# A nanobody against an archaeal eL8-family protein

The starting design was a 125-residue nanobody (VHH) that had no reliably modelled position on its target, an archaeal ribosomal protein eL8/eL30/eS12/Gadd45 domain-containing protein. All structures and binding effects described here were computed, not measured at the bench.

Target sequence: MIDVNKALKDVSKKGTILIGEKQTKAAIKNGSAKLVVMAQNCPSAKPIATLSKEQKVPVYTYPYTGVELGYTCGKNFSVSCLAVLEEGESTILQLVKKRK

Starting design: QVQLQESGGGLVQAGGSLRLSCAASGRLSDLNNVGWYRQAPGKEREFVATINSELDTYYADSVKGRFTISRDNAKNTVYLQMNSLKPEDTAVYYCAALDFLWYGPRPFGELWDYWGQGTQVTVSS

Predicted starting complex, target first:
Amino acid sequence: MIDVNKALKDVSKKGTILIGEKQTKAAIKNGSAKLVVMAQNCPSAKPIATLSKEQKVPVYTYPYTGVELGYTCGKNFSVSCLAVLEEGESTILQLVKKRK
Amino acid sequence: QVQLQESGGGLVQAGGSLRLSCAASGRLSDLNNVGWYRQAPGKEREFVATINSELDTYYADSVKGRFTISRDNAKNTVYLQMNSLKPEDTAVYYCAALDFLWYGPRPFGELWDYWGQGTQVTVSS
């Protein structure tokens, strides 16, 4: 179990993320995305999820709105979706580890 | 590969109850999301309920308060307890599972990796 809000804050500050539908889709397609995060009200959720599954990129659905996800990431704007390219020192990738 | 087999369907009077079971051939604990869908004749398959590996549950509005999903990883089985059944609940019920790294609220219907063969539930008025 991890603190999701802390992990999102940490990866936004010390890792590498791309924000928004266009950049998230591109990162999935070119193989640079390690994780996709979507707010529960993401308008592009279906096409992003479908692409993520095709390219085998794990998905985490954040259980709050894009306004709340944006705030958690330290942004002054709504974040409907983002791709994590490098986790840095964050624990964000523990969200999606396979059970063993 | 995971194979899913539903059981527990049948004919029941309106207001009655049924419990559906979904037996998995692989380890259920290896699956991130498991759920139930249903399809009435001539209609699209629709979402009923899901339960994830953290035991969070999600329900369609039409079944909320009447249906309960649960999973027992030790028995490799998922259950759907259906109470206060209505004629409009008549459908083939399908168990589904997702072997994809998805966490949080329910996955979209087209993302499910494994489907069972279905079990018929018929609710007479």

Residues were numbered sequentially along each chain, without an antibody numbering scheme. Each trial made one mutation in the incumbent, the best design up to that point.

## Side chains of CDR3 and CDR2

Trial 1 made W102F in CDR3, where Trp102 had no contacts that could be trusted. Predicted binding after W102F was about unchanged, and the starting design remained the incumbent. The variant also lacked a dependable pose, so no structural explanation was available.

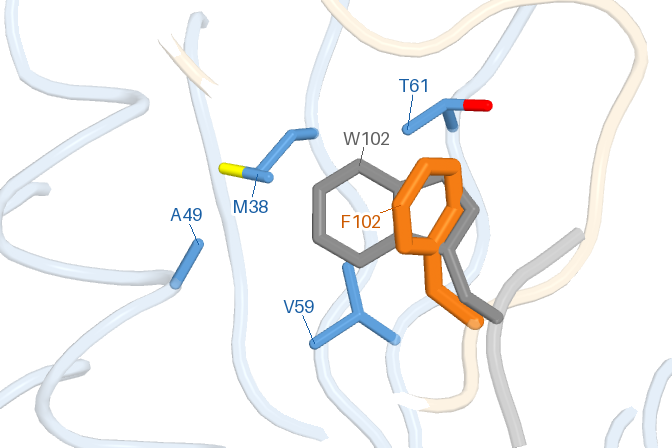
W102F, with the old side chain in gray, the new one in orange, and target Met38, Ala49, Val59 and Thr61 in blue. In every panel, a dashed line is a polar contact in that particular model; the description keeps to bonds found in a majority of the models.

Trial 2 made S53W in CDR2, replacing a serine that likewise had no assignable partners. Predicted affinity went up sharply, and the variant became the incumbent. The nanobody now took a defined position, with Trp53 lying against target Val96 and Lys98. The broad indole probably supplied an anchor by covering the valine and the hydrocarbon stem of the lysine.

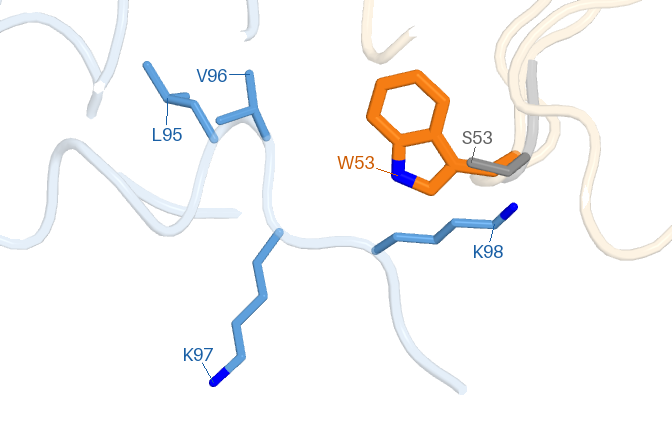
S53W beside target Leu95, Val96, Lys97 and Lys98, with the old binder laid onto the new pose.

## CDR3 along the target strand and neighbouring helix

Trial 3 made Y103L. Binder Tyr103 had formed backbone-to-backbone hydrogen bonds with target Val59 and Thr61 and rested against Tyr60. The variant was expected to bind about as avidly as the incumbent and was not kept. Leu103 preserved the backbone pairing and the Tyr60 contact and reached target Leu95, while binder Trp53 lost target Val96. Another sizeable hydrophobic side chain could apparently stand in for the ring.

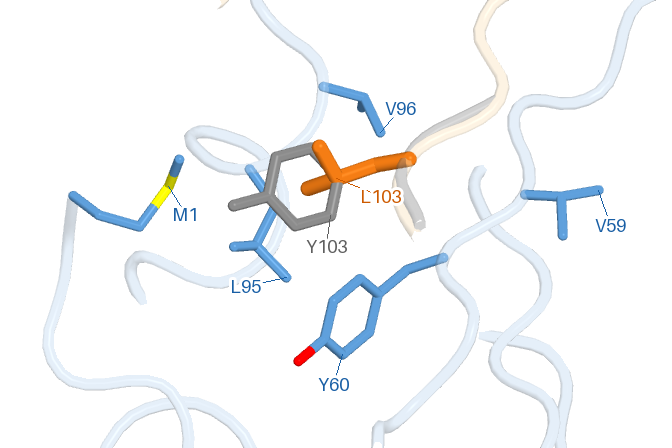
Y103L with target Val59, Tyr60, Leu95 and Val96.

Trial 4 revisited W102F, now with Trp53 present and Trp102 nestled among target Met38, Ala49, Val59 and Thr61. The variant's computed affinity decreased. Of those partners Phe102 retained only Thr61, and the nanobody shifted, gaining some CDR3 contacts but losing others at target Val96, Lys98 and Arg99. The smaller ring probably could not span the patch between strand and helix.

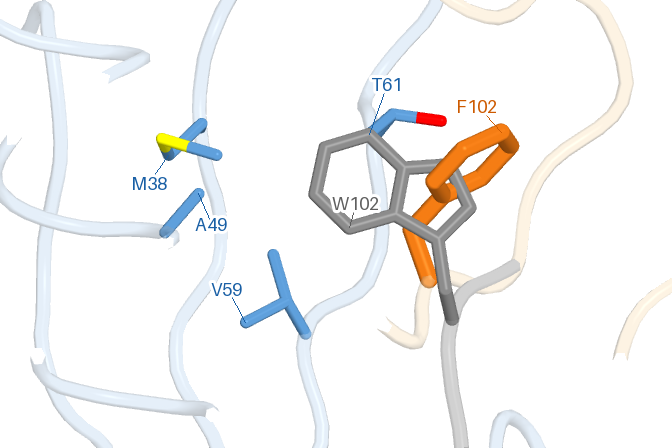
W102F in the Trp53 background, with target Met38, Ala49, Val59 and Thr61.

Trial 5 made F108I, removing a ring that lay on the target helix at Ala45, Lys46 and Ala49. Set against the incumbent, the variant was predicted to bind far more weakly. In a shifted pose, Ile108 touched target Met38, Ala45 and Thr61, and binder Leu98 parted from target Lys53. Alanines leave a shallow helix face, which may have suited a flat ring better than a branched chain.

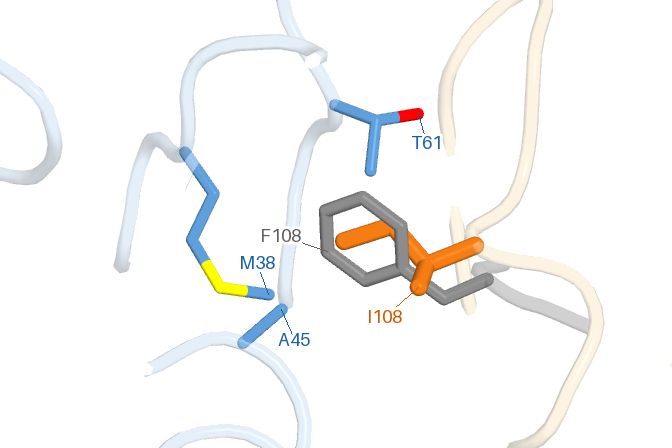
F108I with target Met38, Ala45 and Thr61, the old binder superimposed on the new pose.

Trial 6 made F100Y, adding a hydroxyl to a ring surrounded by target Ser52, Lys53, Val57, Pro58 and Val59. When F100Y was introduced, modelled binding was greatly weakened. Tyr100 hydrogen-bonded to the backbone of Val57 but lost Pro58, and the pose moved, breaking CDR1 and CDR2 contacts with the target's C-terminal tail. Accommodating the hydroxyl seemingly cost more than its new bond returned.

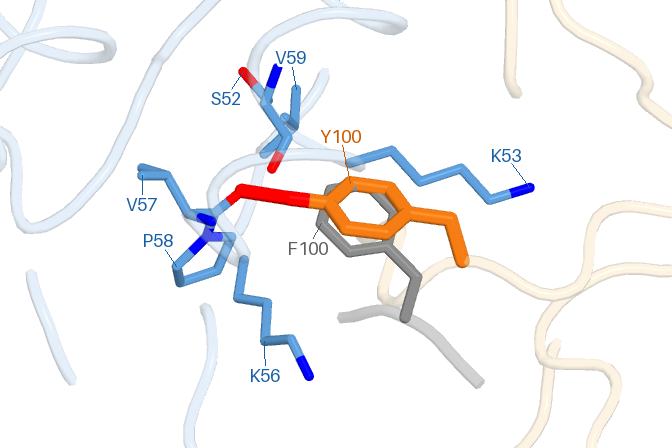
F100Y among target Ser52, Lys53, Lys56, Val57, Pro58 and Val59.

Trial 7 made E110R, reversing the charge of a glutamate that formed a salt bridge with target Lys46. Binding after E110R was much reduced in the prediction. Arg110 found no lasting partner on the target. Loss of the ion pair was the likely cause, perhaps compounded by repulsion from the lysine.

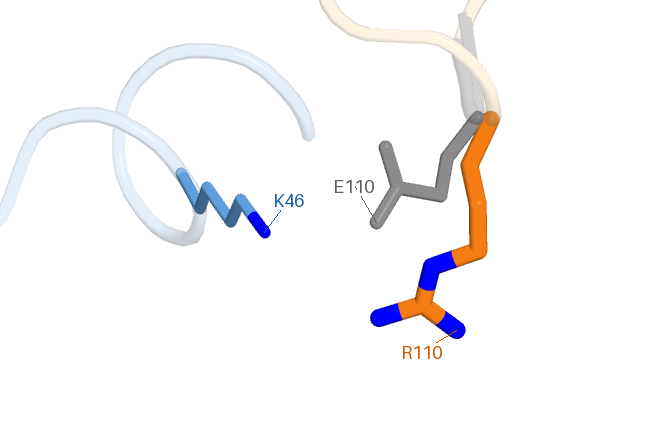
E110R and target Lys46.

Trial 8 made L101F. Binder Leu101 had touched target Pro58 and Lys98 while its backbone paired with that of Val59. Predicted affinity for the variant went down. Phe101 kept all these interactions and added target Val96, so the contacts did not explain the result.

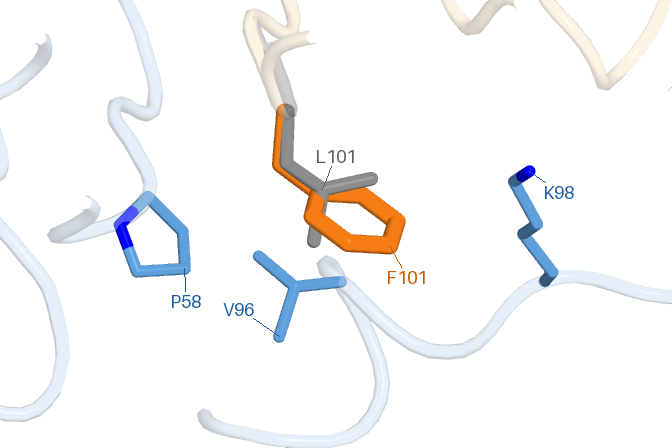
L101F with target Pro58, Val96 and Lys98.

## The target's C-terminal tail and the adjoining patch

Trial 9 made D30E in CDR1 of the incumbent, which still carried only S53W. The backbone of Asp30 had hydrogen-bonded to target Lys98. The binder with D30E was expected to hold the target about as avidly as the incumbent, so Asp30 stayed. Glu30 only grazed Lys98, but keeping a negative charge near the basic tail may have been sufficient.

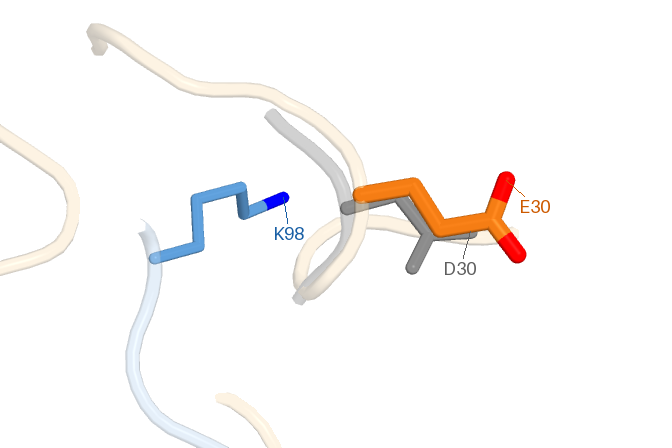
D30E and target Lys98.

Trial 10 made W102I, replacing the indole that covered target Met38, Ala49, Val59 and Thr61. The variant's modelled affinity decreased. Ile102 made only glancing contact with Val59 and Thr61, and the nanobody moved. Together with the phenylalanine of trial 4, this suggested that the docked nanobody needed tryptophan's size here as well as its hydrophobicity.

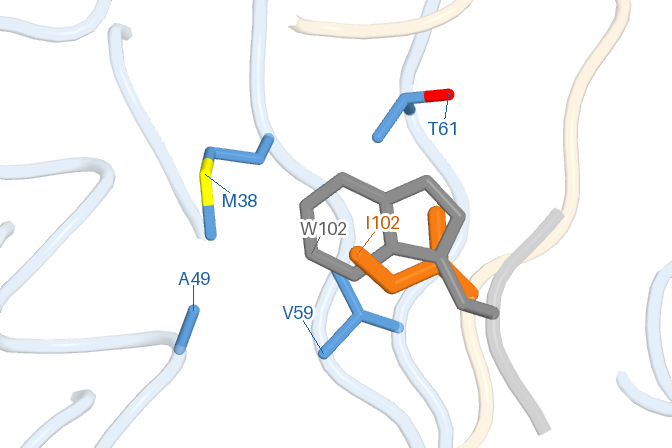
W102I with target Met38, Ala49, Val59 and Thr61.

Trial 11 made W53V, shrinking the CDR2 side chain that leaned on target Val96 and Lys98. Compared with the incumbent, the variant was predicted to bind far more weakly. It could no longer be placed reliably on the target. Neither valine nor the original serine supported a defined pose, which fitted the idea of a large anchoring surface at this position.

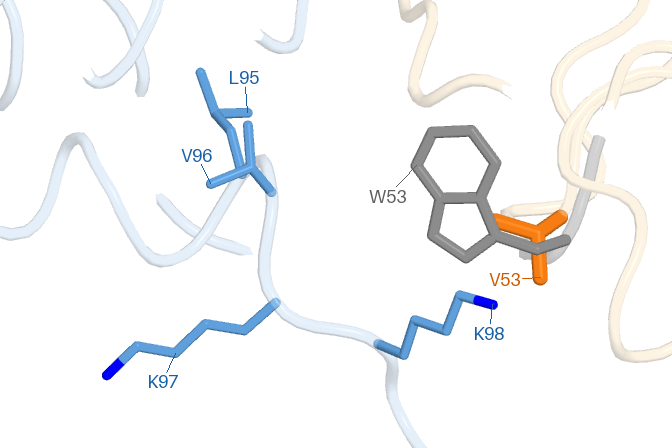
W53V with target Leu95, Val96, Lys97 and Lys98.

Trial 12 made D30I, changing the aspartate whose backbone bonded to target Lys98. With D30I introduced into the incumbent, computed binding was weakened. Ile30 had no persistent target contact, and binder Trp53 exchanged target Val96 for Arg99. Since glutamate had been tolerated, the position seemed to prefer an acidic, or at least polar, residue.

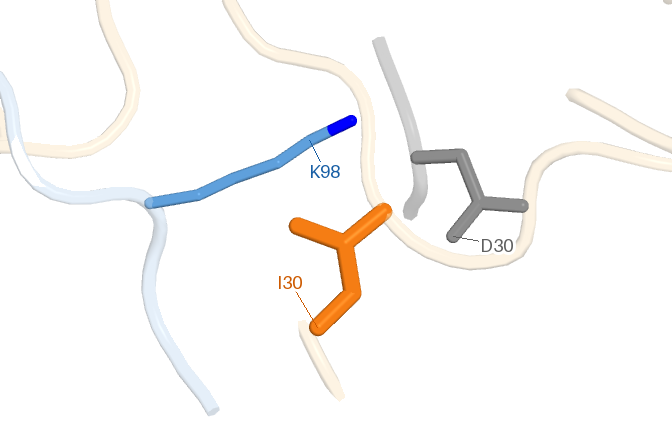
D30I and target Lys98.

Trial 13 made E54K in CDR2, where Glu54 had formed a salt bridge with target Arg99. Predicted binding after E54K improved, and the S53W/E54K design became the incumbent. Lys54 hydrogen-bonded to the backbone of target Gln94 and lay against target Leu95, which binder Tyr103 now also touched. Lysine offers both a hydrocarbon stem and an amine suited to carbonyls at a helix end, and these may have outweighed an ion pair near the chain terminus.

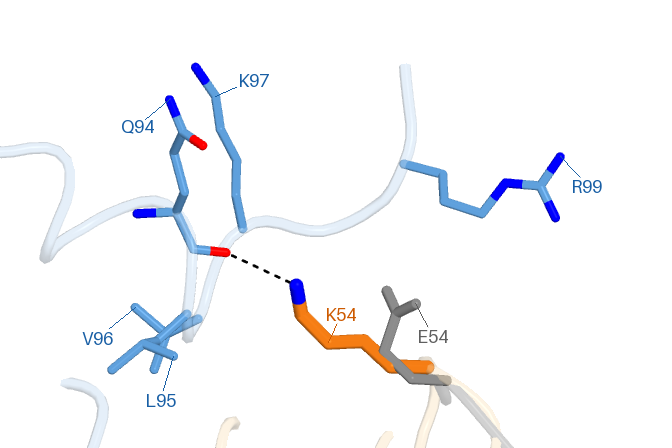
E54K with target Gln94, Leu95, Val96, Lys97 and Arg99.

## Around target Tyr60, Lys98 and Lys53

Trial 14 made Y103G. Binder Tyr103 now contacted target Tyr60 and Leu95 in addition to pairing with the backbone of Val59 and Thr61. The variant was expected to bind less avidly than the incumbent. Gly103 kept the pairing but none of the packing, and binder Lys54 lost target Leu95 too. Given the earlier tolerance of leucine, hydrophobic bulk probably mattered here, although glycine might also have loosened the loop.

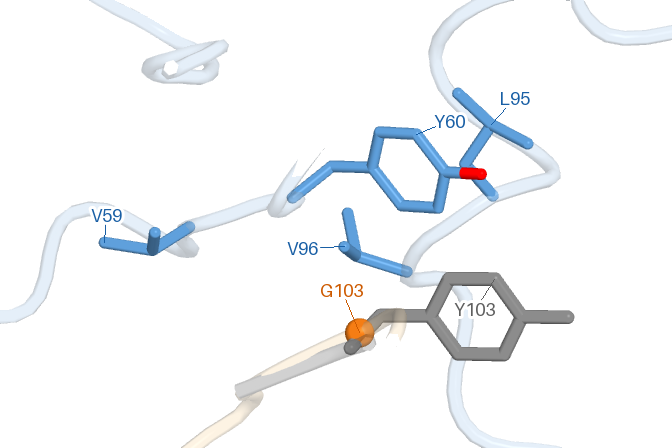
Y103G with target Val59, Tyr60, Leu95 and Val96.

Trial 15 made N32D in CDR1, where Asn32 had hydrogen-bonded to target Lys98. The variant's predicted affinity increased, and it became the incumbent. Asp32 formed a salt bridge with the same lysine. Being nearly the same shape as asparagine, aspartate presumably added electrostatic attraction without requiring a new fit.

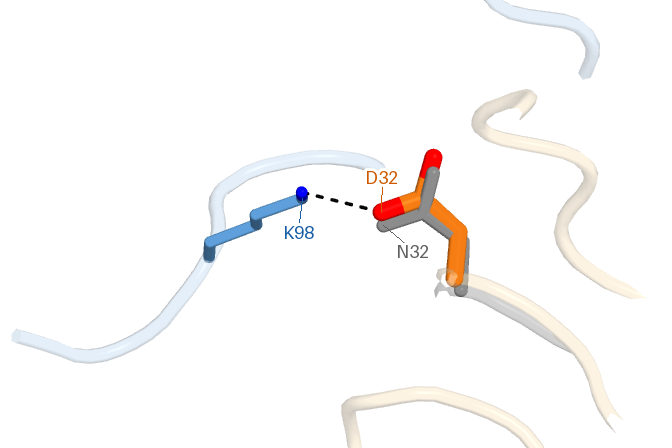
N32D and target Lys98.

Trial 16 made L98Q in CDR3, where binder Leu98 had rested against target Lys53. Relative to the incumbent, the variant was modelled as a far weaker binder and was discarded. No trustworthy pose remained, so the contacts of Gln98 could not be read. A polar amide may have spoiled the packing against the lysine's stem or unsettled the base of the loop.

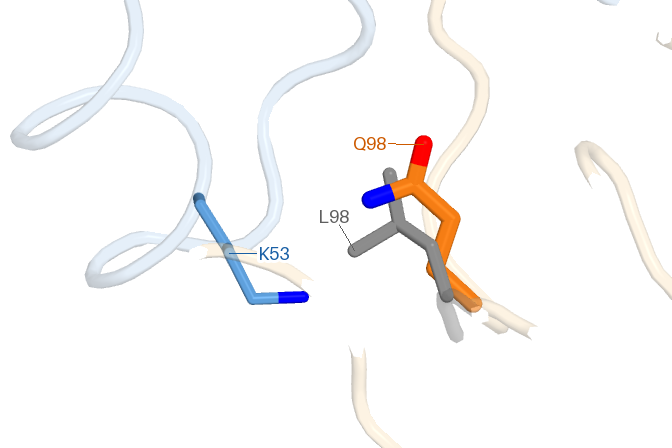
L98Q and target Lys53.

## The whole interface

The best design overall was N32D/S53W/E54K. It had a confidently modelled interface and was predicted to bind far better than the starting design.

Final design: QVQLQESGGGLVQAGGSLRLSCAASGRLSDLDNVGWYRQAPGKEREFVATINWKLDTYYADSVKGRFTISRDNAKNTVYLQMNSLKPEDTAVYYCAALDFLWYGPRPFGELWDYWGQGTQVTVSS

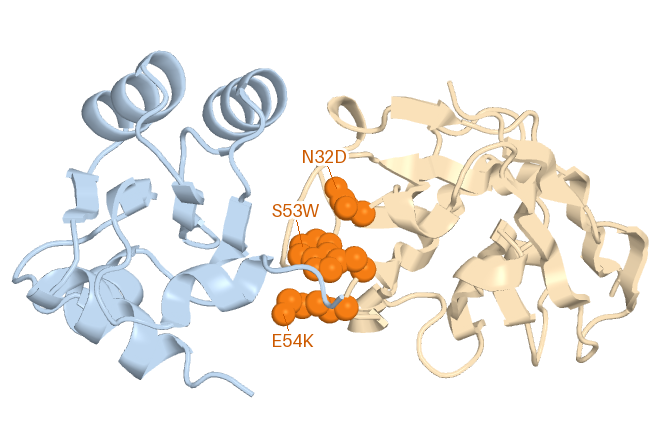
The final complex, with the target in pale blue, the binder in pale orange and the side chains changed by N32D/S53W/E54K as orange spheres.

The predictions favored a CDR3 that paired its backbone, at positions 101 and 103, with the target strand at Val59 and Thr61. Around that pairing they favored closely fitted nonpolar side chains on the binder: Leu98, Phe100, Leu101, the large Trp102 and Phe108, with tyrosine or leucine at 103. Binder Glu110 and Asp113 formed salt bridges with target Lys46 and Lys53, respectively, although Asp113 was never varied.

At the target's C-terminal end, the predictions favored binder Trp53 as the anchor, Asp32 opposite target Lys98, an acidic residue at binder position 30, and Lys54 reaching target Gln94 and Leu95. That last preference showed that charge matching alone was an incomplete guide.

The changes to avoid, by these predictions, were smaller side chains at binder positions 53, 102 and 108, glycine at 103, an added hydroxyl at 100, phenylalanine at 101, glutamine at 98, isoleucine at 30 and a positive charge at 110.